Client: I want to know what makes a binder better against FlgA from Rhodobacterales, the flagella basal body P-ring formation protein, which helps the flagellum's P ring assemble. The chain may be only one domain of it.
Target sequence: MRRLISAAGLAVLALHGSPLRADTVLAARTLRPQTVISPADLVVGTEDIPGFASSPQEVIGLETRIAIYQGRPIRLSDLGPQTIVSRNQIVELRYRAGGLTITVEGRALASGGVGERIRVMNPASRASFFGTIAEDGSVWVQTDS
The starting binder is a minibinder of 81 residues.
Starting sequence: DDDGPAVETVVFPFDGLTYRITLDVEEFDAEGALRAALAAFGEDEALHDEAFRAMETFRNARLREQAAEIKRLYEELLAAQ

Modelled complex:
Amino acid sequence: MRRLISAAGLAVLALHGSPLRADTVLAARTLRPQTVISPADLVVGTEDIPGFASSPQEVIGLETRIAIYQGRPIRLSDLGPQTIVSRNQIVELRYRAGGLTITVEGRALASGGVGERIRVMNPASRASFFGTIAEDGSVWVQTDS
Amino acid sequence: DDDGPAVETVVFPFDGLTYRITLDVEEFDAEGALRAALAAFGEDEALHDEAFRAMETFRNARLREQAAEIKRLYEELLAAQ
């Protein structure tokens, strides 16, 4: 009877008493738009706010899309990857199918960071399509076959 | 030592832009892949035809170079006898 109570009590306390599940990440100072978040920009609060970041690791290295005022909780939907392609920037468009790769210059019609899908345009034909930003700033275009 | 895949690169101009096509030498359906890729760029049949012409011109020039090199090496071998 004592062994069951002690073991169950510890497991219950561990599952129900963990503070790691209830944290909220706040701005330590006002963050302007297009700020890449560093650890120094954050403080951890003790309240759980649904829809907001719950650990610093979720937001460090992401870029603010809007201003976030000091002391406010950080919403993941207000963040994105660091911008490496700007709207109207000339980018290298790439397409790969099997062992074939085609590249040509194009123009970005939106800003974005690595992994984001943006609209791009062929300047000659004015045709636009979507592509995914790569780490080197090129944009990979996908097709329906 | 050549650790990367063998590739051929063809460059051609079209409508004021420069296109670069890189093809793995083992790719057997280059026409199908080229057509699909150019359709992704919203280009017309004229671009497709120009891209194909550039690829064929480059490949034919490469084949002629290889044949000339093989002939030259064979003639050198015969002269060493």
């Amino acid at each position: 009877m004592r062994r069951l109570i002690s073991a169950a009590g510890l497991a219950v306390l561990a599952l129900h008493g963990s503070p790691l599940r209830a944290d909220t990440v706040l701005a330590a100072r006002t963050l302007r738009p297009q700020t890449v978040i560093s650890p120094a920009d954050l403080v951890v609060g003790t309240e759980d706010i649904p829809g907001f970041a719950s650990s610093p690791q979720e937001v460090i290295g992401l870029e603010t899309r809007i201003a976030i005022y000091q002391g406010r909780p950080i919403r993941l939907s207000d963040l994105g990857p660091q911008t490496i392609v700007s709207r109207n920037q000339i980018v290298e468009l790439r397409y790969r199918a099997g062992g074939l790769t085609i590249t040509v210059e194009g123009r970005a019609l939106a800003s974005g960071g690595v992994g984001e899908r943006i609209r791009v345009m062929n300047p000659a034909s004015r045709a636009s399509f979507f592509g995914t930003i790569a780490e080197d700033g090129s944009v990979w275009v996908q097709t329906d076959s | 030592d050549d650790d990367g895949p063998a590739v051929e690169t063809v460059v051609f101009p079209f409508d004021g832009l420069t296109y670069r096509i890189t093809l793995d030498v083992e790719e057997f359906d280059a026409e199908g892949a080229l057509r699909a890729a150019l359709a992704a760029f919203g280009e017309d049949e004229a671009l497709h035809d120009e891209a194909f012409r550039a690829m064929e011109t480059f490949r034919n020039a490469r084949l002629r170079e290889q044949a000339a090199e093989i002939k030259r090496l064979y003639e050198e071998l015969l002269a060493a006898q």
Where does it sit?

Consultant: In the model, the binder's second strand lies along a target strand, with backbone hydrogen bonds from binder Arg20, Thr22 and Asp24 to target Thr103, Thr101 and Gly99. Binder Leu17, Tyr19, Ile21 and Leu23 cover target Val104, Ala124 and Leu100. The first helix adds Ala33, Ala37, Leu38, Ala40 and Phe41, which lie over a mostly nonpolar patch that includes target Tyr95, Leu100 and Ile102. All of this is computed: a structure prediction model's interface score, not a lab assay, labels each mutant better or worse.

Client: Start with strand residue Leu17, which packs against target Val104 and Ala124. What happens to binding of the target when the binder carries L17R?

Consultant: Binding probably deteriorates, so the starting design remains the current lead. The model can't place Arg17 reliably, so no new contacts can be read. A likely reason is that a charged side chain suits this nonpolar spot less well than leucine.

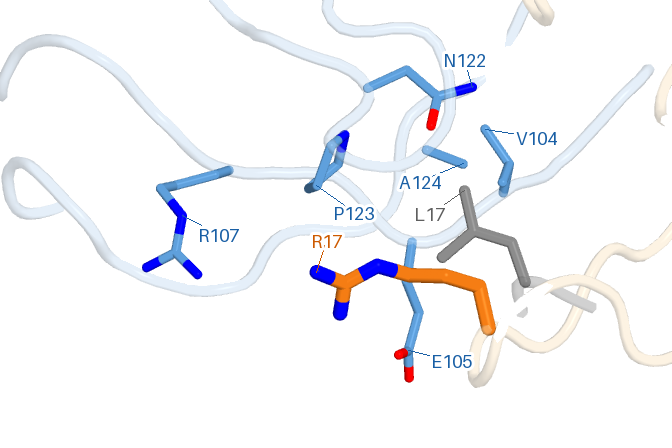
L17R, with the old side chain in gray, the new one in orange and target residues, including Val104 and Ala124, in blue. The close-ups each come from a single predicted structure, whose polar contacts are dashed; the text counts only contacts that most of the models share.

Client: Next is the double mutant Y19D/L38M. Tyr19, on the strand, packs on target Val104 and hydrogen-bonds to target Asn122; Leu38, on the helix, packs on target Ile102. Any binding benefit from Y19D/L38M?

Consultant: None. It's a predicted liability, and the lead doesn't change. Neither new side chain has a dependable position. Aspartate is small and charged where tyrosine was large and aromatic, which may hurt beside Val104, but the pair doesn't show which mutation matters.

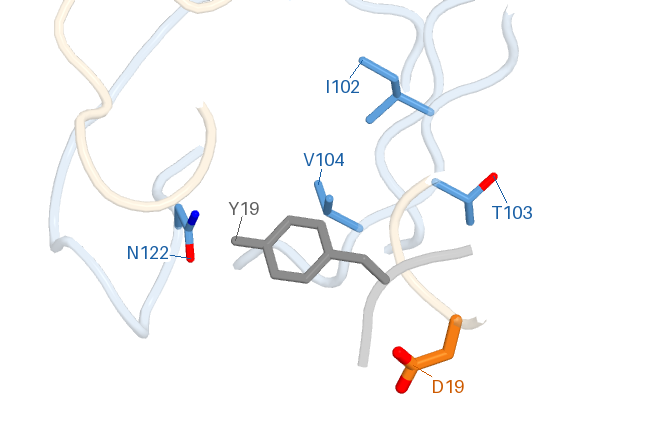
Y19D, drawn with target Ile102, Thr103, Val104 and Asn122.

Client: Helix residue Ala36 only grazes target Tyr95. Is A36D likely to be harmful to binding?

Consultant: No, likely neutral, and the current lead stays. Asp36 makes the same glancing contact with Tyr95. With so little resting on this position, there is probably little to lose or gain.

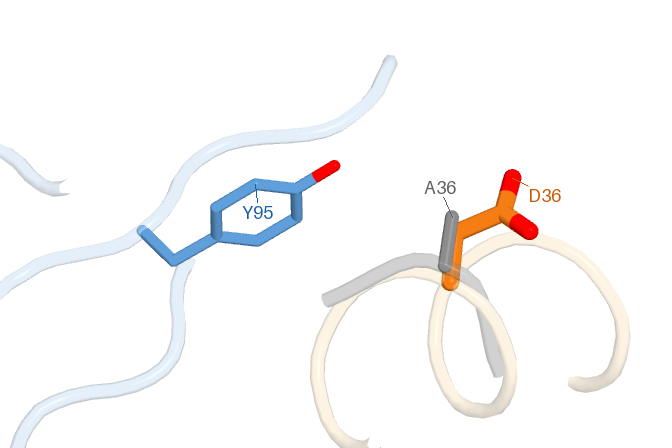
A36D, drawn with target Tyr95.

Client: Two strand residues change together in T22F/D24T. Thr22 pairs backbone to backbone with target Thr101; Asp24 does the same with target Gly99 and also packs on it. What's the verdict on T22F/D24T?

Consultant: Neutral. Predicted binding is unchanged, and the lead is kept. Both backbone pairings survive. Phe22 now packs on target Thr101 and Thr103, and the Thr24 side chain hydrogen-bonds to Gly99's backbone. The retained strand pairing may explain the level result, though the added contacts bring no visible gain.

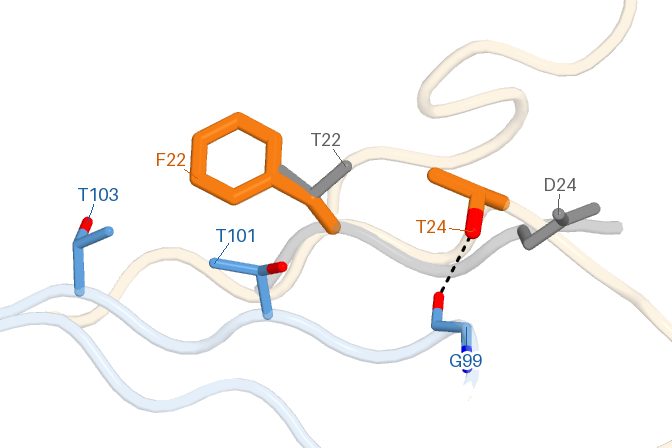
T22F and D24T, drawn with target Gly99, Thr101 and Thr103.

Client: Glu43, in the loop after the first helix, has no lasting contact with the target. With E43N, does the binder attach to the target better than before?

Consultant: No, about as before by prediction, so the lead stands. Asn43 makes no lasting contact either, which fits a position that contributes little.

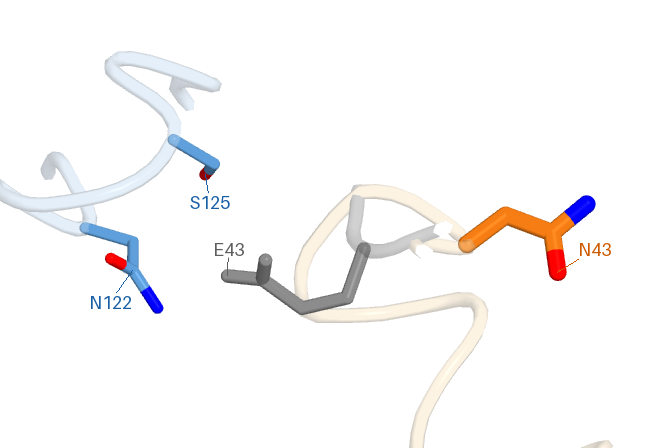
E43N, drawn with target Asn122 and Ser125.

Client: Now two helix mutations, A33S/A39M. Ala33 packs on target Leu100, while Ala39 has no stable contact. What happens to binding with A33S/A39M?

Consultant: Binding probably improves, and this mutant becomes the current lead. Ser33 still packs on Leu100, and Met39 has no stable contact in this model. The contacts don't explain the gain, and the two mutations can't be separated.

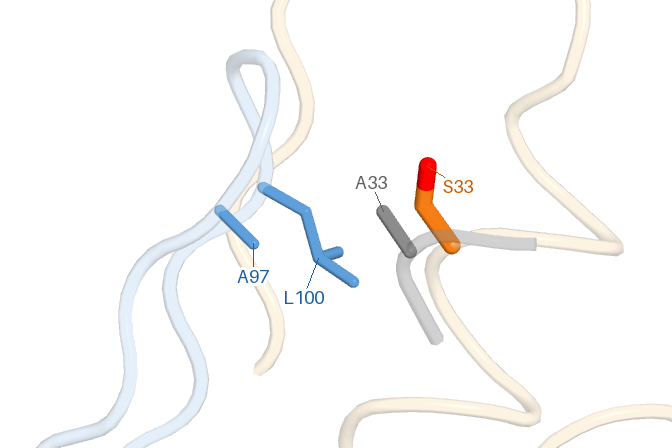
A33S, drawn with target Ala97 and Leu100.

Client: On that lead, take Y19D alone. Tyr19 still packs on target Val104 and hydrogen-bonds to target Asn122. Any binding benefit?

Consultant: None. It's a large predicted liability, and the lead is unchanged. Asp19 has no reliable placement. Here the mutation stands by itself, so the loss belongs to it: a small, charged side chain is probably a poor replacement for a large aromatic one next to valine.

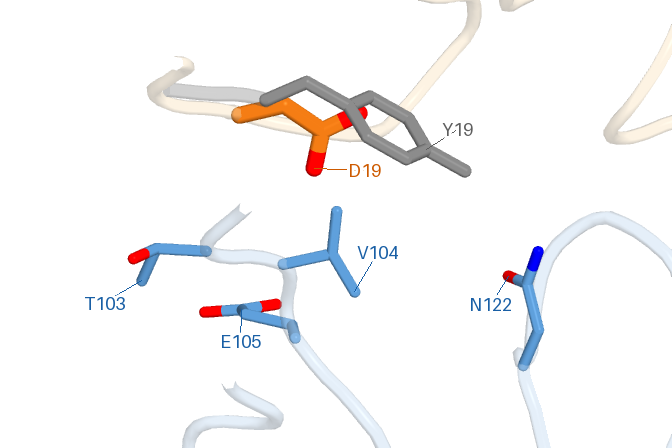
Y19D on the newer lead, drawn with target Thr103, Val104, Glu105 and Asn122.

Client: D15N/R20N removes two charges. Asp15, in a loop, packs on target Ala124; Arg20, on the strand, pairs through its backbone with target Thr103. Is D15N/R20N likely to be harmful to binding?

Consultant: Yes, likely harmful, so the lead is retained. Neither asparagine settles into a trustworthy position. The contacts give no clear reason, and the blame can't be divided between the two.

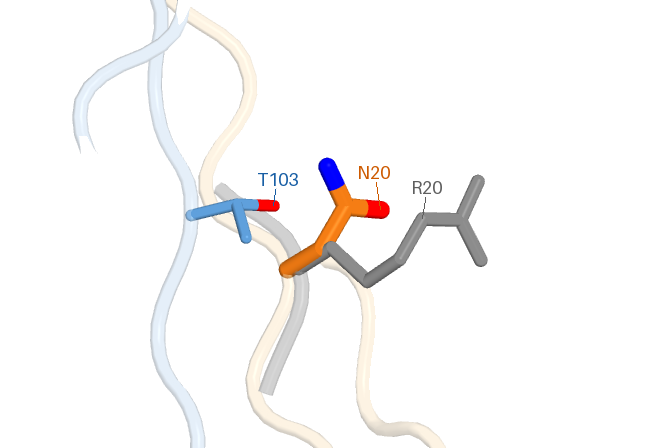
R20N, drawn with target Thr103.

Client: L17R returns, this time with a helix mutation, as L17R/F41M. Leu17 packs on target Val104, Pro123 and Ala124; Phe41 packs on target Tyr95, Ile102, Val104 and Val141. What's the verdict?

Consultant: Neutral. Predicted binding is unchanged, and the lead doesn't move. Arg17 only brushes Pro123 and Ala124, while Met41 keeps Tyr95 and Ile102. Binder Asp15 and Tyr19 lose their contacts with Ala124 and Asn122, but binder Ser33 gains packing on target Ala97 and Glu43 a hydrogen bond to Asn122. These gains may offset the losses.

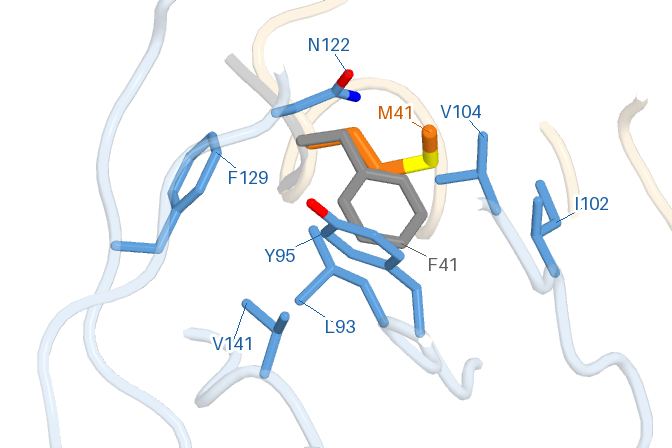
F41M, drawn with target residues including Tyr95, Ile102, Val104 and Val141.

Client: Strand residue Ile21 packs on target Leu100. With I21W, does the binder attach better than before?

Consultant: Yes, much better by prediction, and I21W joins the lead. Trp21 packs on both Leu100 and Ile102, and the whole binder shifts. Binder Asp29 now pairs backbone to backbone with target Gly98, and the Ser33 side chain hydrogen-bonds to Gly98's backbone. Asp15 and Leu17 lose Ala124, and Tyr19 loses Asn122. The larger nonpolar surface probably helps, but its effect can't be separated from the shift.

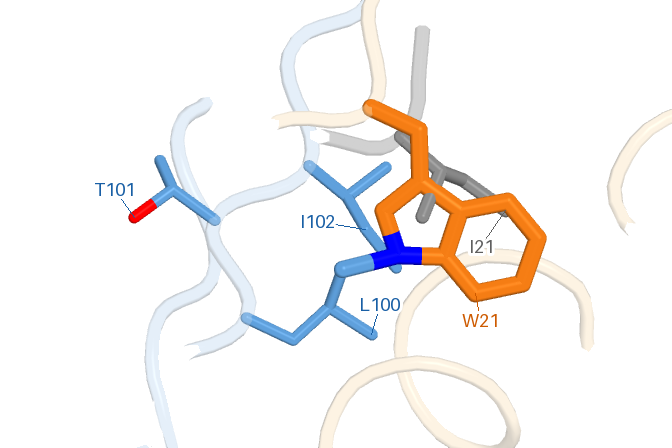
I21W, drawn with target Leu100, Thr101 and Ile102.

Client: In this new pose, the side chain of helix residue Arg35 hydrogen-bonds to the backbone of target Thr143, and loop residue Gly42 lightly touches target Ser125. What happens to binding with R35S/G42T?

Consultant: Binding probably deteriorates sharply, and the lead stays put. The model is unsure where both new residues go. Serine is much shorter than arginine and may not reach Thr143, but G42T could equally contribute.

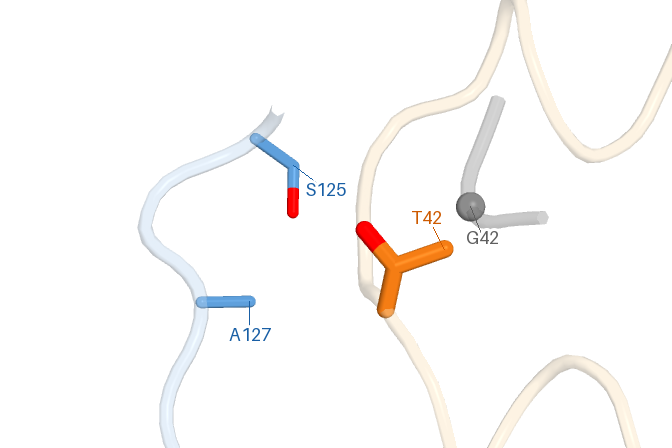
G42T, drawn with target Ser125 and Ala127.

Client: Leu23, on the strand, packs on target Leu100. Any binding benefit from L23R?

Consultant: None. It's a severe predicted liability, and the lead is kept. The binder shifts again, Arg23 has no lasting contact, and the links from binder Asp29 and Ser33 to Gly98 disappear. Placing a charge where leucine met leucine is the probable cause.

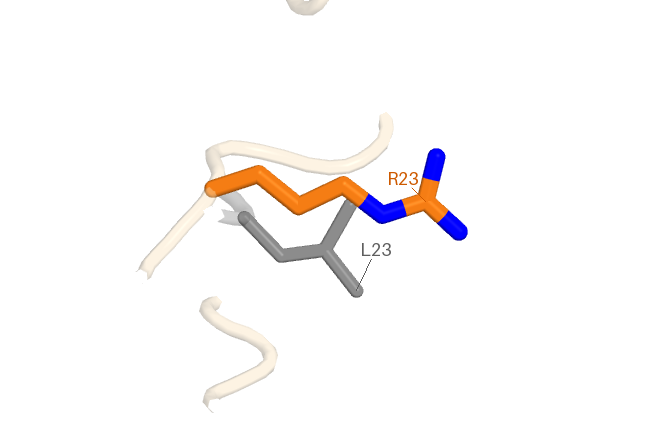
L23R, with the old binder laid onto the new pose and no target residue close enough to be drawn.

Client: A37V/G42D pairs a helix mutation with a loop one. Ala37 lightly touches target Leu100 and Ile102, and Gly42 lightly touches target Ser125. Is it likely to be harmful?

Consultant: Yes, likely harmful, and the lead remains. Val37 actually packs on Ile102, and Asp42 brushes Ser125 and Ala127, but binder Arg35 loses its hydrogen bond to Thr143's backbone. That loss may outweigh the extra packing. Which mutation causes it is unresolved.

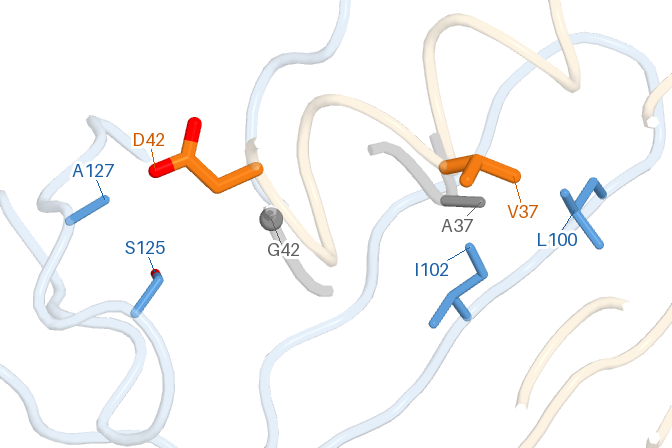
A37V and G42D, drawn with target Leu100, Ile102, Ser125 and Ala127.

Client: S33H/A36S changes two helix residues. The Ser33 side chain hydrogen-bonds to Gly98's backbone and packs on target Leu100; Ala36 now packs on target Ala97. What's the verdict on S33H/A36S?

Consultant: Unfavourable, with much weaker predicted binding, so the lead holds. Neither new side chain is placed with confidence. Histidine is far bulkier than serine and may not fit, though A36S could share the blame.

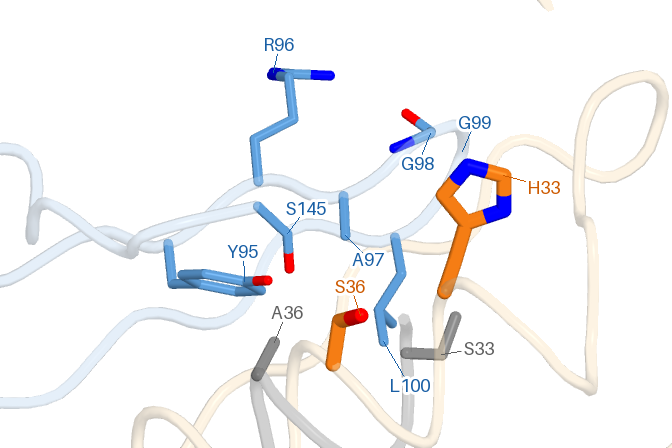
S33H and A36S, drawn with target residues including Ala97, Gly98 and Leu100.

Client: W21V/E56R revisits the strand. Trp21 packs on target Leu100 and Ile102; Glu56, on the second helix, has no stable target contact. Does the binder attach better than before?

Consultant: Yes, better by prediction, and this mutant becomes the current lead. Val21 packs on Ile102 only, Arg56 still has no stable contact, and binder Asp29 no longer packs on Gly98. The contacts don't explain the improvement, and neither mutation can claim it alone.

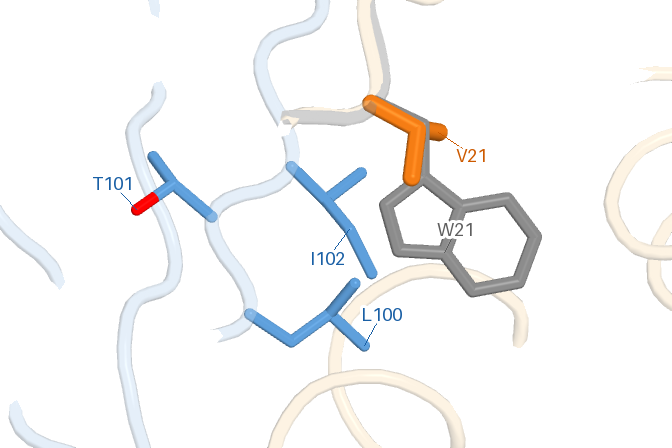
W21V, drawn with target Leu100, Thr101 and Ile102.

Client: On this lead, Tyr19 packs on target Val104, and loop residue Phe28 grazes target Gly98 and Gly99. What happens to binding with Y19R/F28K?

Consultant: Binding probably deteriorates badly, and the lead is unchanged. Neither new residue has a reliable position. Two positive charges replace two aromatic rings, which probably suits these contacts poorly, but the mutations aren't separated.

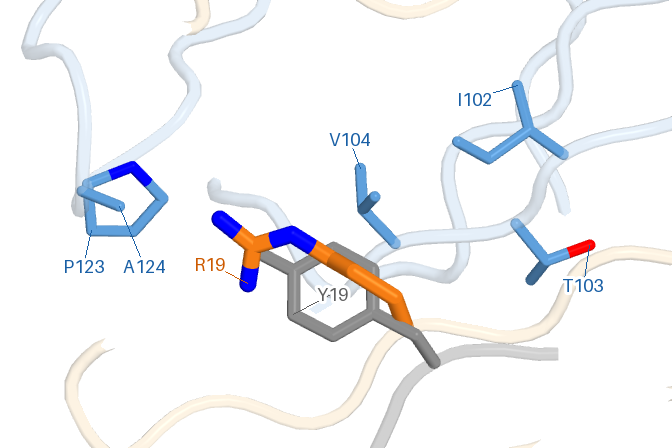
Y19R, drawn with target residues including Val104, Pro123 and Ala124.

Client: Y19I/A40G keeps position 19 nonpolar. Tyr19 packs on target Val104; helix residue Ala40 packs on target Tyr95 and Ile102, and its backbone hydrogen-bonds to target Asn122. Any binding benefit?

Consultant: None. It's a large predicted liability, and the lead stands. Neither replacement can be placed dependably. Isoleucine lacks tyrosine's aromatic ring, and glycine has no side chain to pack and tends to loosen helices. Either could be responsible.

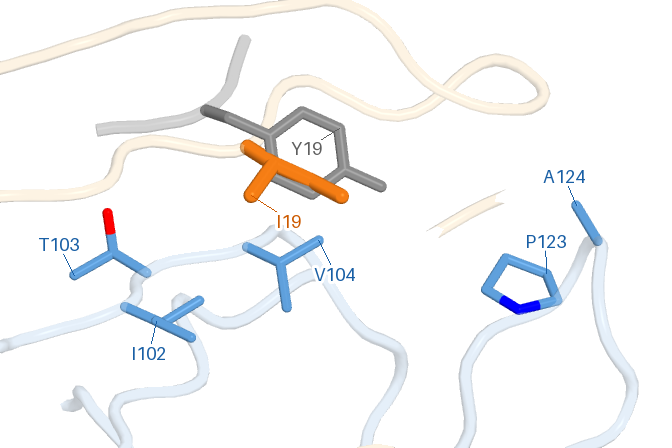
Y19I, drawn with target residues including Val104, Pro123 and Ala124.

Client: Which design is best overall?

Consultant: The W21V/E56R mutant, predicted to bind far better than the starting design. It carries Val21, Ser33, Met39 and Arg56.
Final sequence: DDDGPAVETVVFPFDGLTYRVTLDVEEFDAEGSLRAALMAFGEDEALHDEAFRAMRTFRNARLREQAAEIKRLYEELLAAQ

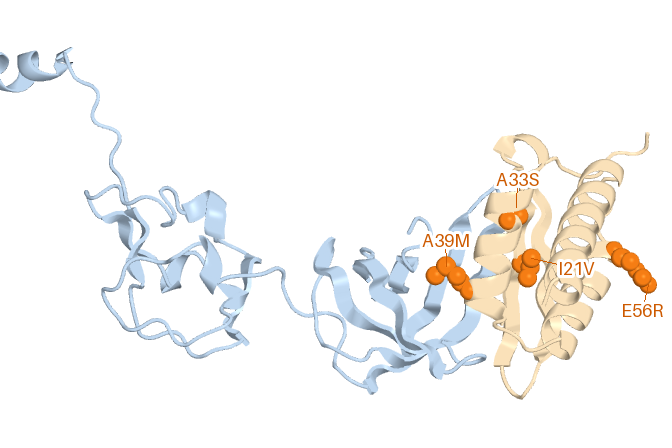
The whole final complex, with the target in pale blue, the binder in pale orange and the side chains that differ from the start as orange spheres.

Client: So what does this target want from a binder?

Consultant: The predictions favor a strand that pairs with the target's backbone from Gly99 to Thr103 and shows nonpolar side chains to Leu100, Ile102 and Val104. Keep Leu23: arginine alone there is strongly unfavourable. Keep Tyr19 too. Aspartate alone fails badly, and arginine and isoleucine fail in pairs. Its hydrogen bond to Asn122 seems dispensable, since the lead improves without it. Position 21 accepts isoleucine, tryptophan or valine, all nonpolar, though valine is tested only alongside E56R. Leucine looks safer than arginine at 17, but L17R holds level when paired with F41M.

On the helix, the predictions favor small residues facing the target: serine at 33, near Gly98 and Leu100, and alanine at 36 and 40. The evidence for 36 and 40 comes from pairs, and A36D is neutral in the earlier pose. Met39 ends up packing on target Tyr95, Phe129 and Thr143. Arg35 is worth keeping for its reach to Thr143, and Gly42 is best left alone, though neither is tested by itself. Position 43 seems free to vary.

Above all, avoid putting charge against the nonpolar strand face, or bulk where the helix sits close.